The target is the molybdopterin synthase sulfur carrier subunit from Bacillaceae, possibly one domain of it: MIKVLFFAELEEIVGTREFTIDQTEMTALEVKEFLKKQFPTLPVDRAMMAVNEEYVEETDVVKANDIVAFIPPVSGG

The starting antibody Fv, numbered sequentially along each chain, is: VH: QVQLVQSGAEVKKPGASVKVSCKASGYTFTDYSLHWVRQAPGQGLEWMGRIYPRSGTAKYAPRLQDRVTMTRDTSTSTVYMELSSLRSEDTAVYYCARLTVGLFSDKPAEDYWGQGTTVTVSS VL: DVVMTQSPLSLPVTLGQPASISCKSSQSLVNPFGHNMLNWFQQRPGQSPRRLIYKGSNRDSGVPDRFSGSGSGTDFTLKISRVEAEDVGVYYCMQDLGMLITFGQGTRLEIK

Predicted complex (target, then binder):
Amino acid sequence: MIKVLFFAELEEIVGTREFTIDQTEMTALEVKEFLKKQFPTLPVDRAMMAVNEEYVEETDVVKANDIVAFIPPVSGG
Amino acid sequence: QVQLVQSGAEVKKPGASVKVSCKASGYTFTDYSLHWVRQAPGQGLEWMGRIYPRSGTAKYAPRLQDRVTMTRDTSTSTVYMELSSLRSEDTAVYYCARLTVGLFSDKPAEDYWGQGTTVTVSS
Amino acid sequence: DVVMTQSPLSLPVTLGQPASISCKSSQSLVNPFGHNMLNWFQQRPGQSPRRLIYKGSNRDSGVPDRFSGSGSGTDFTLKISRVEAEDVGVYYCMQDLGMLITFGQGTRLEIK
Repeated sequence: MIKVLFFAELEEIVGTREFTIDQTEMTALEVKEFLKKQFPTLPVDRAMMAVNEEYVEETDVVKANDIVAFIPPVSGG
Repeated sequence: QVQLVQSGAEVKKPGASVKVSCKASGYTFTDYSLHWVRQAPGQGLEWMGRIYPRSGTAKYAPRLQDRVTMTRDTSTSTVYMELSSLRSEDTAVYYCARLTVGLFSDKPAEDYWGQGTTVTVSS
Repeated sequence: DVVMTQSPLSLPVTLGQPASISCKSSQSLVNPFGHNMLNWFQQRPGQSPRRLIYKGSNRDSGVPDRFSGSGSGTDFTLKISRVEAEDVGVYYCMQDLGMLITFGQGTRLEIK
């Protein structure tokens, strides 16, 4: 199970802080695509991603029991 | 105990490349990003970039992105930083560091730094 | 790029007296979680840097309580309540708001 956390305006759009994907391994890009399908209005393409509190790229691998966070983009970054 | 042990000092000519290694021990190598930070003589710290060892994905400082490459070897728990087209202003001590970003937890993991590697670029 | 500006750049202090170092960022360092993504590092002569403060005001493990961080948004301060001889060195602020990290210029603390 991959745990996904939503913060700030993303949490408001989804209606929850936490969502679980019943998968054992996905790329960060695949997580984005899964969430776009579940939440069509969610602006995940502009969001920054973190895995276990580390910023990651779309090609990075997410495994079971990892915590994925979607973070609204920050300016200046 | 967490340790980051870097390769030895280097002397290079302008236009050459240098590759500095950083061997990690005492923790799960693939769980934490490693950063490179350099310090020219009498100057401050300059962040060069970071690598995430699980995937080998790297992010570079914009000023250096055309000249810096970061790689890793998970079998030896080692990261590498290669800087090409060296100039005299690249003379510095180069540090690798585990700098944990505490995005939402209250207490991030402690920071750890290598001993530094002196790179001298001179004609 | 987020520019980090420290003042003063040189700080001579009498032993036992307080010291204060300012760091200003070119933009807010508040992340979407409400945290100030500002860190303070100490570099003693001849040594690698060491983190003192994270998220603006939290002391890292093993850091003496005479060090404190305060401020928010764009304005941050590191204070040493009573300077000791071992505090000699250079102090850097560093922002880690996003994926790109920048340091301040450093403040050299010396005993006068």

Every structure and every effect on binding described here comes from computation, not from experiment.

## Variant 1

Heavy Phe104Tyr: keep or toss, as far as binding goes? Either would do, since predicted binding is about the same, and the starting design remains the reference.

In CDR-H3, both rings rest against target Leu5, Phe7 and Glu53, and the backbone hydrogen bond to Glu53 persists. Tyrosine loses contact with target Ala69, and its hydroxyl finds no evident partner.

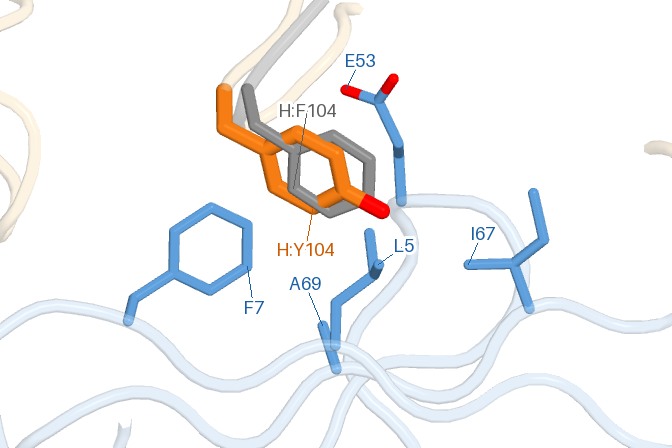
Heavy Phe104Tyr near target Leu5, Phe7, Glu53 and Ala69, with the old side chain gray, the new one orange and target residues blue. Here and below, any dashes link polar atoms that lie close in one sampled model; the discussion ignores those that don't recur across predictions.

## Variant 2

Which is predicted to bind more tightly, the light Met99Thr variant or the reference? Neither; they look equivalent, so methionine stays.

This CDR-L3 methionine lies against target Tyr55 and Glu57. The shorter threonine reaches only Tyr55, which suggests that the contact with Glu57 adds little.

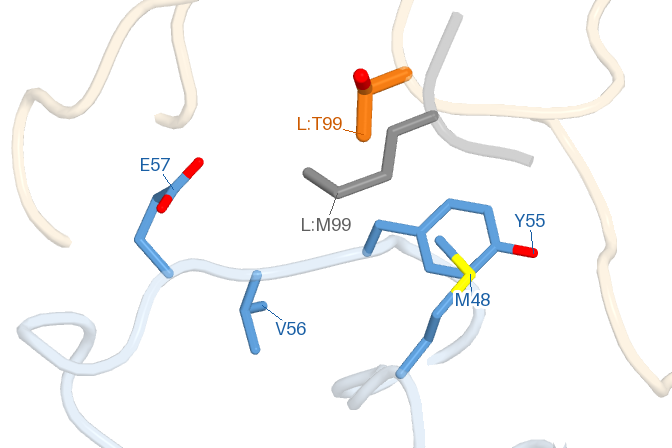
Light Met99Thr beside target Tyr55, Val56 and Glu57.

## Variant 3

Imagine a binder that differs from the reference only by heavy Gly102Arg. How would its affinity compare? It is predicted to be higher, and this variant becomes the reference.

Glycine in CDR-H3 only grazes target Glu53, whereas arginine forms a salt bridge with it. Placing a positive charge by this acidic loop probably outweighs the loss of a contact between light Leu97 and target Val74.

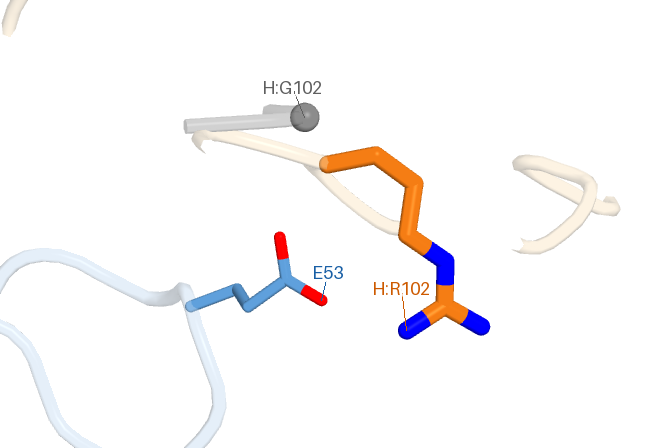
Heavy Gly102Arg beside target Glu53.

## Variant 4

Is it true that heavy Ser55Thr with heavy Leu103Ser would leave binding unaffected? No, predicted binding drops sharply, and both changes are discarded.

In the reference, heavy Ser55 in CDR-H2 hydrogen-bonds to target Asp60. Heavy Leu103 in CDR-H3 nestles against target Glu53 and Tyr55, with a backbone hydrogen bond to Glu53. The variant cannot be placed reliably on the target, so its contacts are unknown. Losing leucine's nonpolar bulk could hurt, as could crowding from threonine's methyl group.

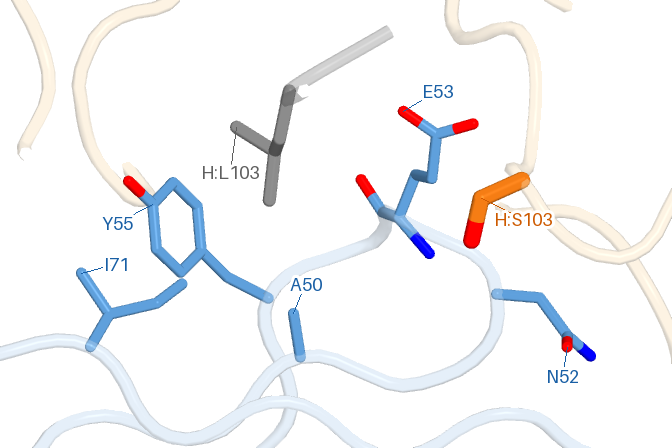
Heavy Leu103Ser, overlaid on the reference pose, near target Glu53, Tyr55 and Ile71.

## Variant 5

In the model, does heavy Ser105Thr tighten or loosen the complex? Neither, to any clear degree, and the reference stands.

Both residues hydrogen-bond from CDR-H3 to target Glu53 through backbone and side chain. Threonine adds packing there, while heavy Tyr52 gains contact with target Glu54 and Val56, and heavy Thr57 with target Glu57. These additions bring no apparent benefit.

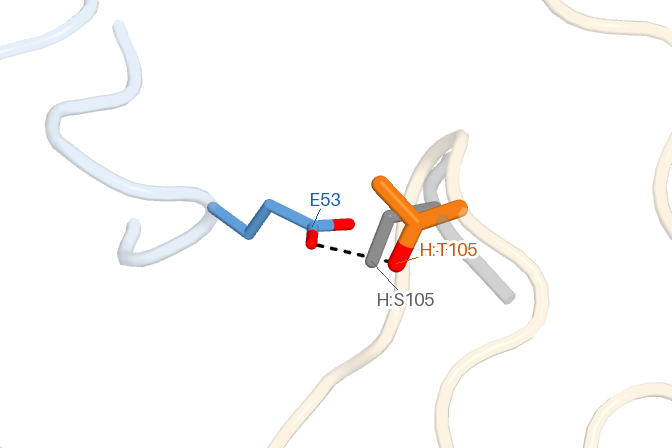
Heavy Ser105Thr beside target Glu53.

## Variant 6

What does heavy Ser33Glu do to binding? It severely impairs predicted binding, so serine stays.

The small CDR-H1 serine hydrogen-bonds to target Glu54. With glutamate, the model finds no trustworthy arrangement of the complex. A likely reason is that a longer, negative side chain both crowds and repels that target carboxylate.

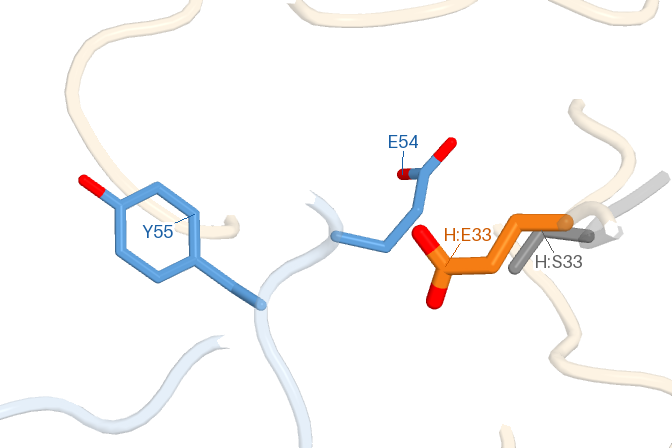
Heavy Ser33Glu near target Glu54 and Tyr55.

## Variant 7

Heavy Arg54Tyr: keep or toss? Either, because computed binding hardly moves. The reference retains arginine.

This CDR-H2 arginine forms a salt bridge with target Asp66 and a hydrogen bond to the backbone of target Val61, but sits near the like charge of target Lys63. Tyrosine keeps the packing against Val61 and Lys63 and hydrogen-bonds to target Glu25 instead. Heavy Asp31 gains a salt bridge to target Lys63, while heavy Arg102 loses its bridge to target Glu53. The gains and losses seem to cancel.

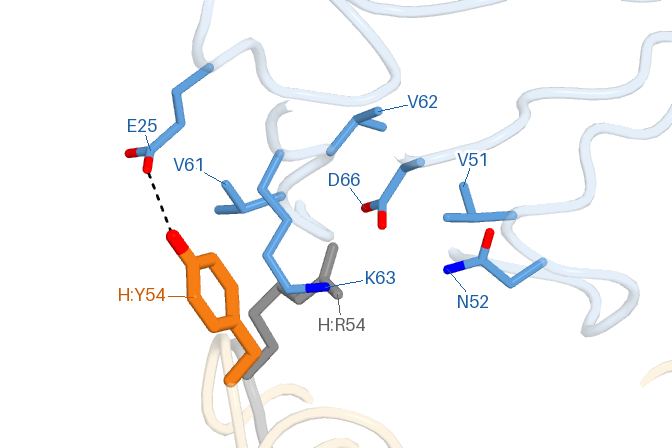
Heavy Arg54Tyr among target Glu25, Val61, Lys63 and Asp66.

## Variant 8

Compare the heavy Val101Ile variant with the reference: which binds more tightly? The prediction puts them level, and valine stays.

Valine in CDR-H3 merely brushes target Glu53. Isoleucine brushes target Glu54 as well, but one extra carbon appears insufficient to make useful packing.

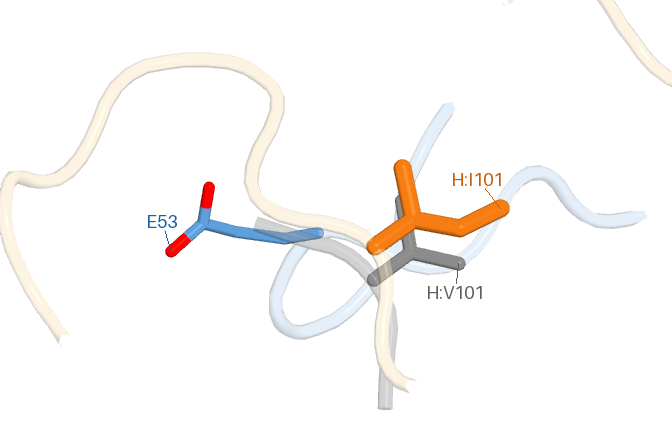
Heavy Val101Ile near target Glu53.

## Variant 9

Suppose the binder carries both heavy Ser33Asn and heavy Leu103Asn. How would its affinity compare? It is predicted to be far lower than that of the reference, and neither change is kept.

The changes replace the hydroxyl that bonds to target Glu54 and the leucine lying against target Glu53 and Tyr55. No dependable pose emerges to show new contacts. Both positions have figured in earlier large losses, so either change, or both, could be responsible.

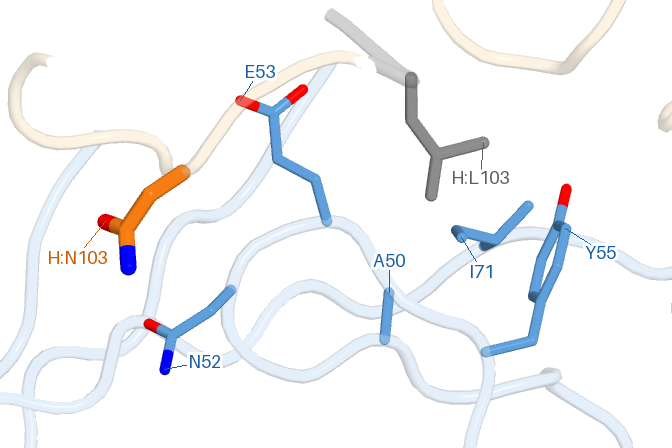
Heavy Leu103Asn, overlaid on the reference pose, near target Glu53, Tyr55 and Ile71.

## Variant 10

Would heavy Ser105His with light Pro32Asn leave binding unaffected? No, binding is expected to drop, and the reference stands.

Histidine preserves both hydrogen bonds to target Glu53 and adds packing. In CDR-L1, asparagine keeps proline's contact with target Ile71, reaches target Val74 and hydrogen-bonds to the backbone of target Pro72. These contacts do not explain the loss. Burying a polar amide on a nonpolar patch may be costly, but histidine's bulk could also matter.

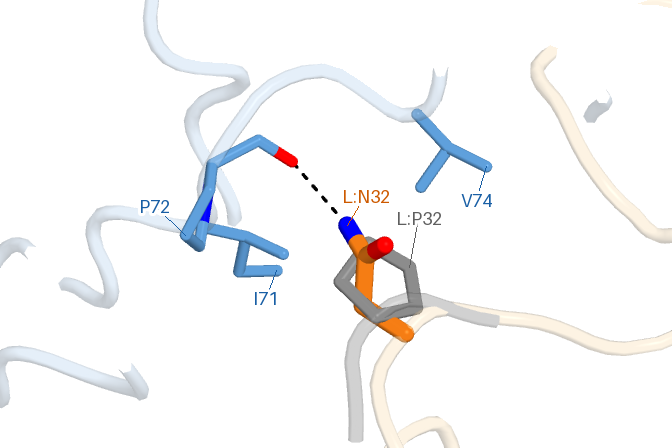
Light Pro32Asn beside target Ile71, Pro72 and Val74.

## Variant 11

Do heavy Phe104Tyr and light Pro32Phe together tighten or loosen the modelled complex? They tighten it, and both enter the reference.

Heavy Tyr104 makes the same contacts as phenylalanine, with target Leu5, Glu53 and Ala69. Where light Pro32 meets only target Ile71, phenylalanine also covers target Phe7, Ala8 and Pro72. Better burial of this nonpolar patch is the likelier cause, since heavy Phe104Tyr alone is neutral in variant 1, although that comparison uses an earlier reference.

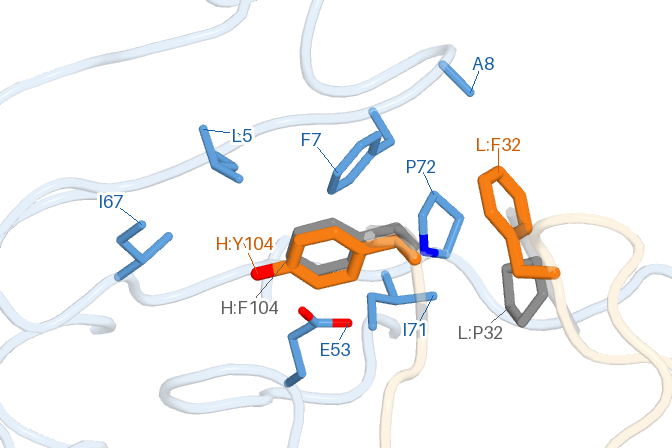
Heavy Phe104Tyr and light Pro32Phe with target Leu5, Phe7, Ala8, Glu53, Ile71 and Pro72.

## Variant 12

Light Gly98Pro: keep or toss? Toss; predicted binding worsens.

Glycine in CDR-L3 scarcely reaches target Tyr55. Proline presses against it, but neighboring light Met99 loses contact with target Val56. Proline's rigid ring may disfavor a loop shape that glycine allows.

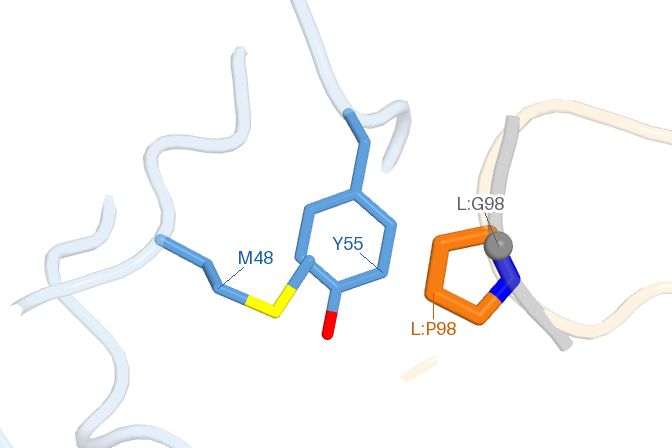
Light Gly98Pro near target Met48 and Tyr55.

## Variant 13

Which holds the target more tightly, the heavy Tyr52Arg variant or the reference? The variant does, by prediction, and it becomes the reference.

Tyrosine in CDR-H2 simply rests against target Asp60. Arginine forms salt bridges with target Glu54 and Asp60 while lying along target Val56 and Asp60. Heavy Leu103 also gains contact with target Glu54, though heavy Thr57 loses its hydrogen bond to target Asp60. Pairing a positive group with the nearby acids plausibly drives the gain.

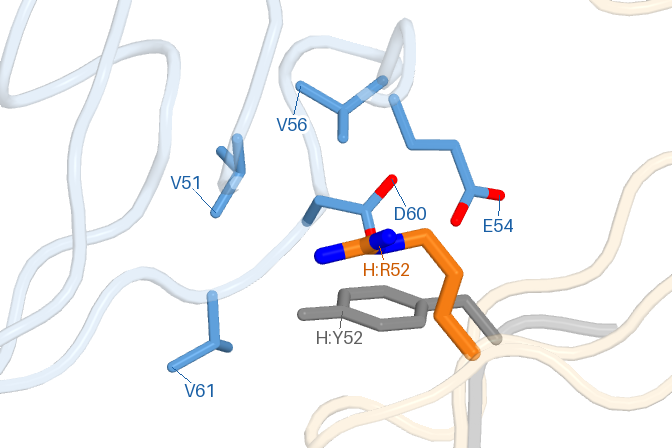
Heavy Tyr52Arg among target Glu54, Val56 and Asp60.

## Variant 14

Imagine adding only light Gly98Pro to this updated reference. How would affinity compare? Computed affinity is lower, so glycine stays.

Proline now contacts target Met48 and Tyr55, where glycine only skims Tyr55. Heavy Arg102 trades packing on target Glu53 for a salt bridge, and heavy Tyr104 reaches target Phe7. Meanwhile, heavy Ser55 loses packing against target Asp60, and heavy Leu103 against target Glu54. A repeated loss with different contact shifts suggests a problem with backbone restriction.

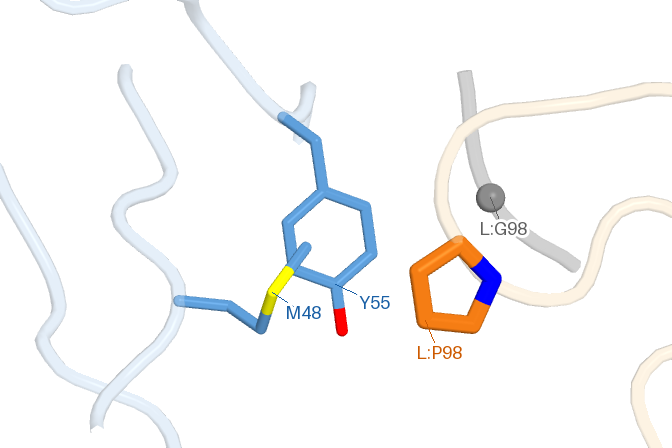
Light Gly98Pro beside target Met48 and Tyr55.

## Variant 15

Is it true that heavy Lys107Arg would leave binding unaffected? Yes, predicted binding is essentially the same, and lysine is retained.

Lysine in CDR-H3 hardly touches target Glu53, while arginine forms a salt bridge with it. That glutamate is already engaged by heavy residues 102 to 105, so another partner may have little to add.

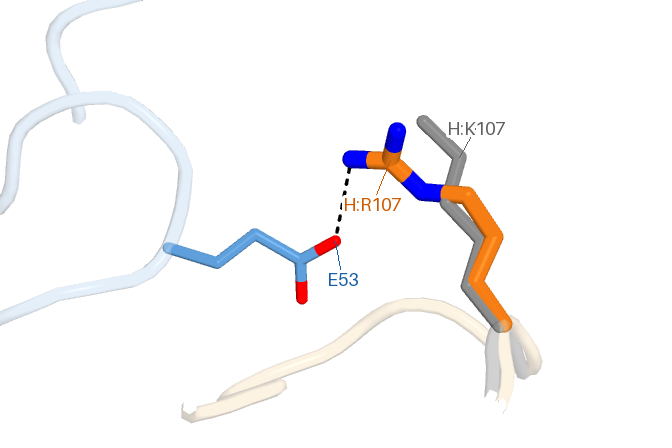
Heavy Lys107Arg near target Glu53.

## Variant 16

Does light Phe32Ile tighten or loosen the complex? Neither; modelled binding is about equal, and phenylalanine stays.

Isoleucine keeps the contact with target Ile71 and exchanges target Ala8 and Pro72 for Val74, while heavy Tyr104 picks up target Phe7. The patch seems to accept a sizeable hydrophobic side chain without requiring an aromatic ring.

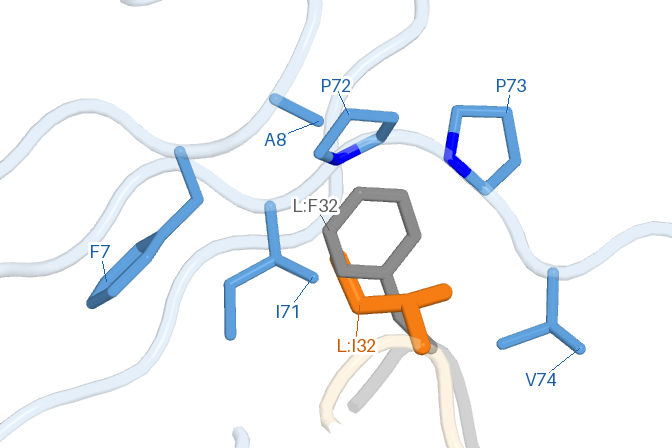
Light Phe32Ile among target Phe7, Ala8, Ile71, Pro72 and Val74.

## Variant 17

What does heavy Asp111Ala do to binding? It leaves predicted binding roughly unchanged and is not carried forward.

Neither residue at this CDR-H3 position makes lasting contact with the target. Elsewhere, heavy Thr57 regains its hydrogen bond to target Asp60 and heavy Tyr104 meets target Phe7. Removing a negative charge this far from the contacts apparently offers little, even against an acidic site.

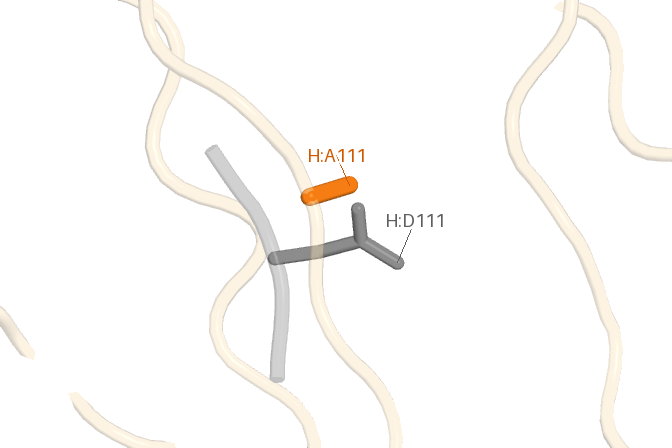
Heavy Asp111Ala, with no target residue close enough to be drawn.

## Variant 18

Heavy Arg50Lys: keep or toss? Either; binding is expected to be comparable, and the reference keeps arginine.

Both CDR-H2 residues form a salt bridge with target Glu54, but lysine lacks arginine's hydrogen bond to the backbone of target Tyr55. That bond appears dispensable when the charge is preserved.

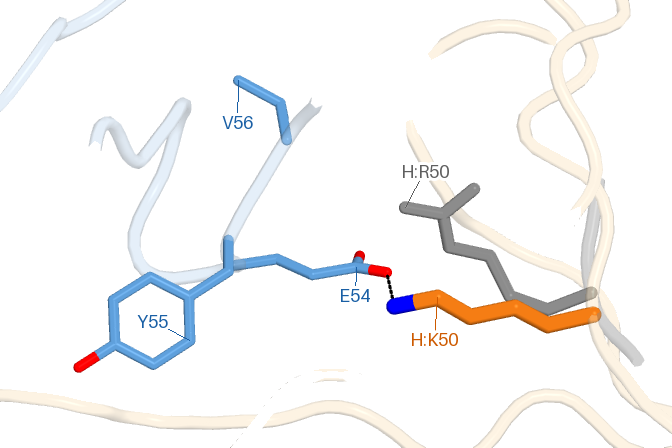
Heavy Arg50Lys beside target Glu54, Tyr55 and Val56.

## What this target wants

The best design carries heavy Tyr52Arg, Gly102Arg and Phe104Tyr with light Pro32Phe. It is predicted to bind far better than the starting design, with moderate confidence in the modelled interface.

Its sequence is: VH: QVQLVQSGAEVKKPGASVKVSCKASGYTFTDYSLHWVRQAPGQGLEWMGRIRPRSGTAKYAPRLQDRVTMTRDTSTSTVYMELSSLRSEDTAVYYCARLTVRLYSDKPAEDYWGQGTTVTVSS VL: DVVMTQSPLSLPVTLGQPASISCKSSQSLVNFFGHNMLNWFQQRPGQSPRRLIYKGSNRDSGVPDRFSGSGSGTDFTLKISRVEAEDVGVYYCMQDLGMLITFGQGTRLEIK

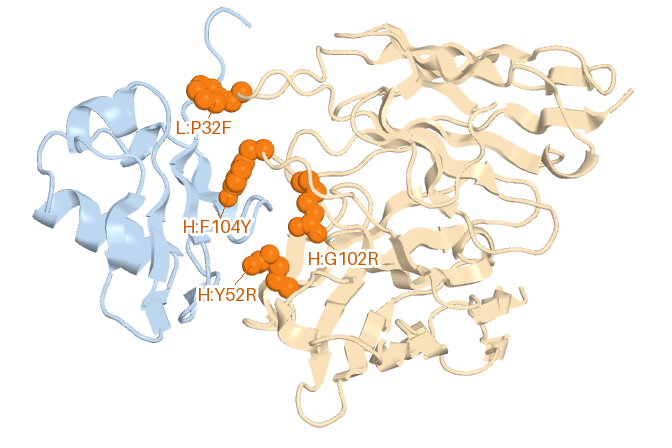
The whole final complex, with the target pale blue, the binder pale orange and side chains that differ from the start as orange spheres.

The predictions favor positive side chains facing the target's acidic Glu53, Glu54 and Asp60. Arginine helps at heavy 52, where it bridges target Glu54 and Asp60. It also helps at heavy 102, although in the final model it rests against target Glu53 without a salt bridge. Heavy 50 accepts arginine or lysine. Heavy Arg54 and Lys59 pair with target Asp66 and Glu57 respectively, though tyrosine serves equally at heavy 54.

They also favor substantial hydrophobic side chains on the target's nonpolar surface. Phenylalanine or isoleucine suits light 32, which joins light Phe33 over target Ile71. Phenylalanine or tyrosine suits heavy 104, against target Leu5. Heavy Leu103, against target Tyr55, is prudent to keep, although its polar replacements appear only alongside other changes.

Small hydroxyl side chains complete the favored interface: serine at heavy 33 for target Glu54, serine at heavy 55 for target Asp60, and serine or threonine at heavy 105 for target Glu53, which the backbone of heavy 103 to 105 also holds.

The predictions argue against an acid at heavy 33 and proline at light 98, and less certainly against polar residues at heavy 103 or light 32. Extra contacts alone, even an added salt bridge at heavy 107, do not ensure better predicted binding.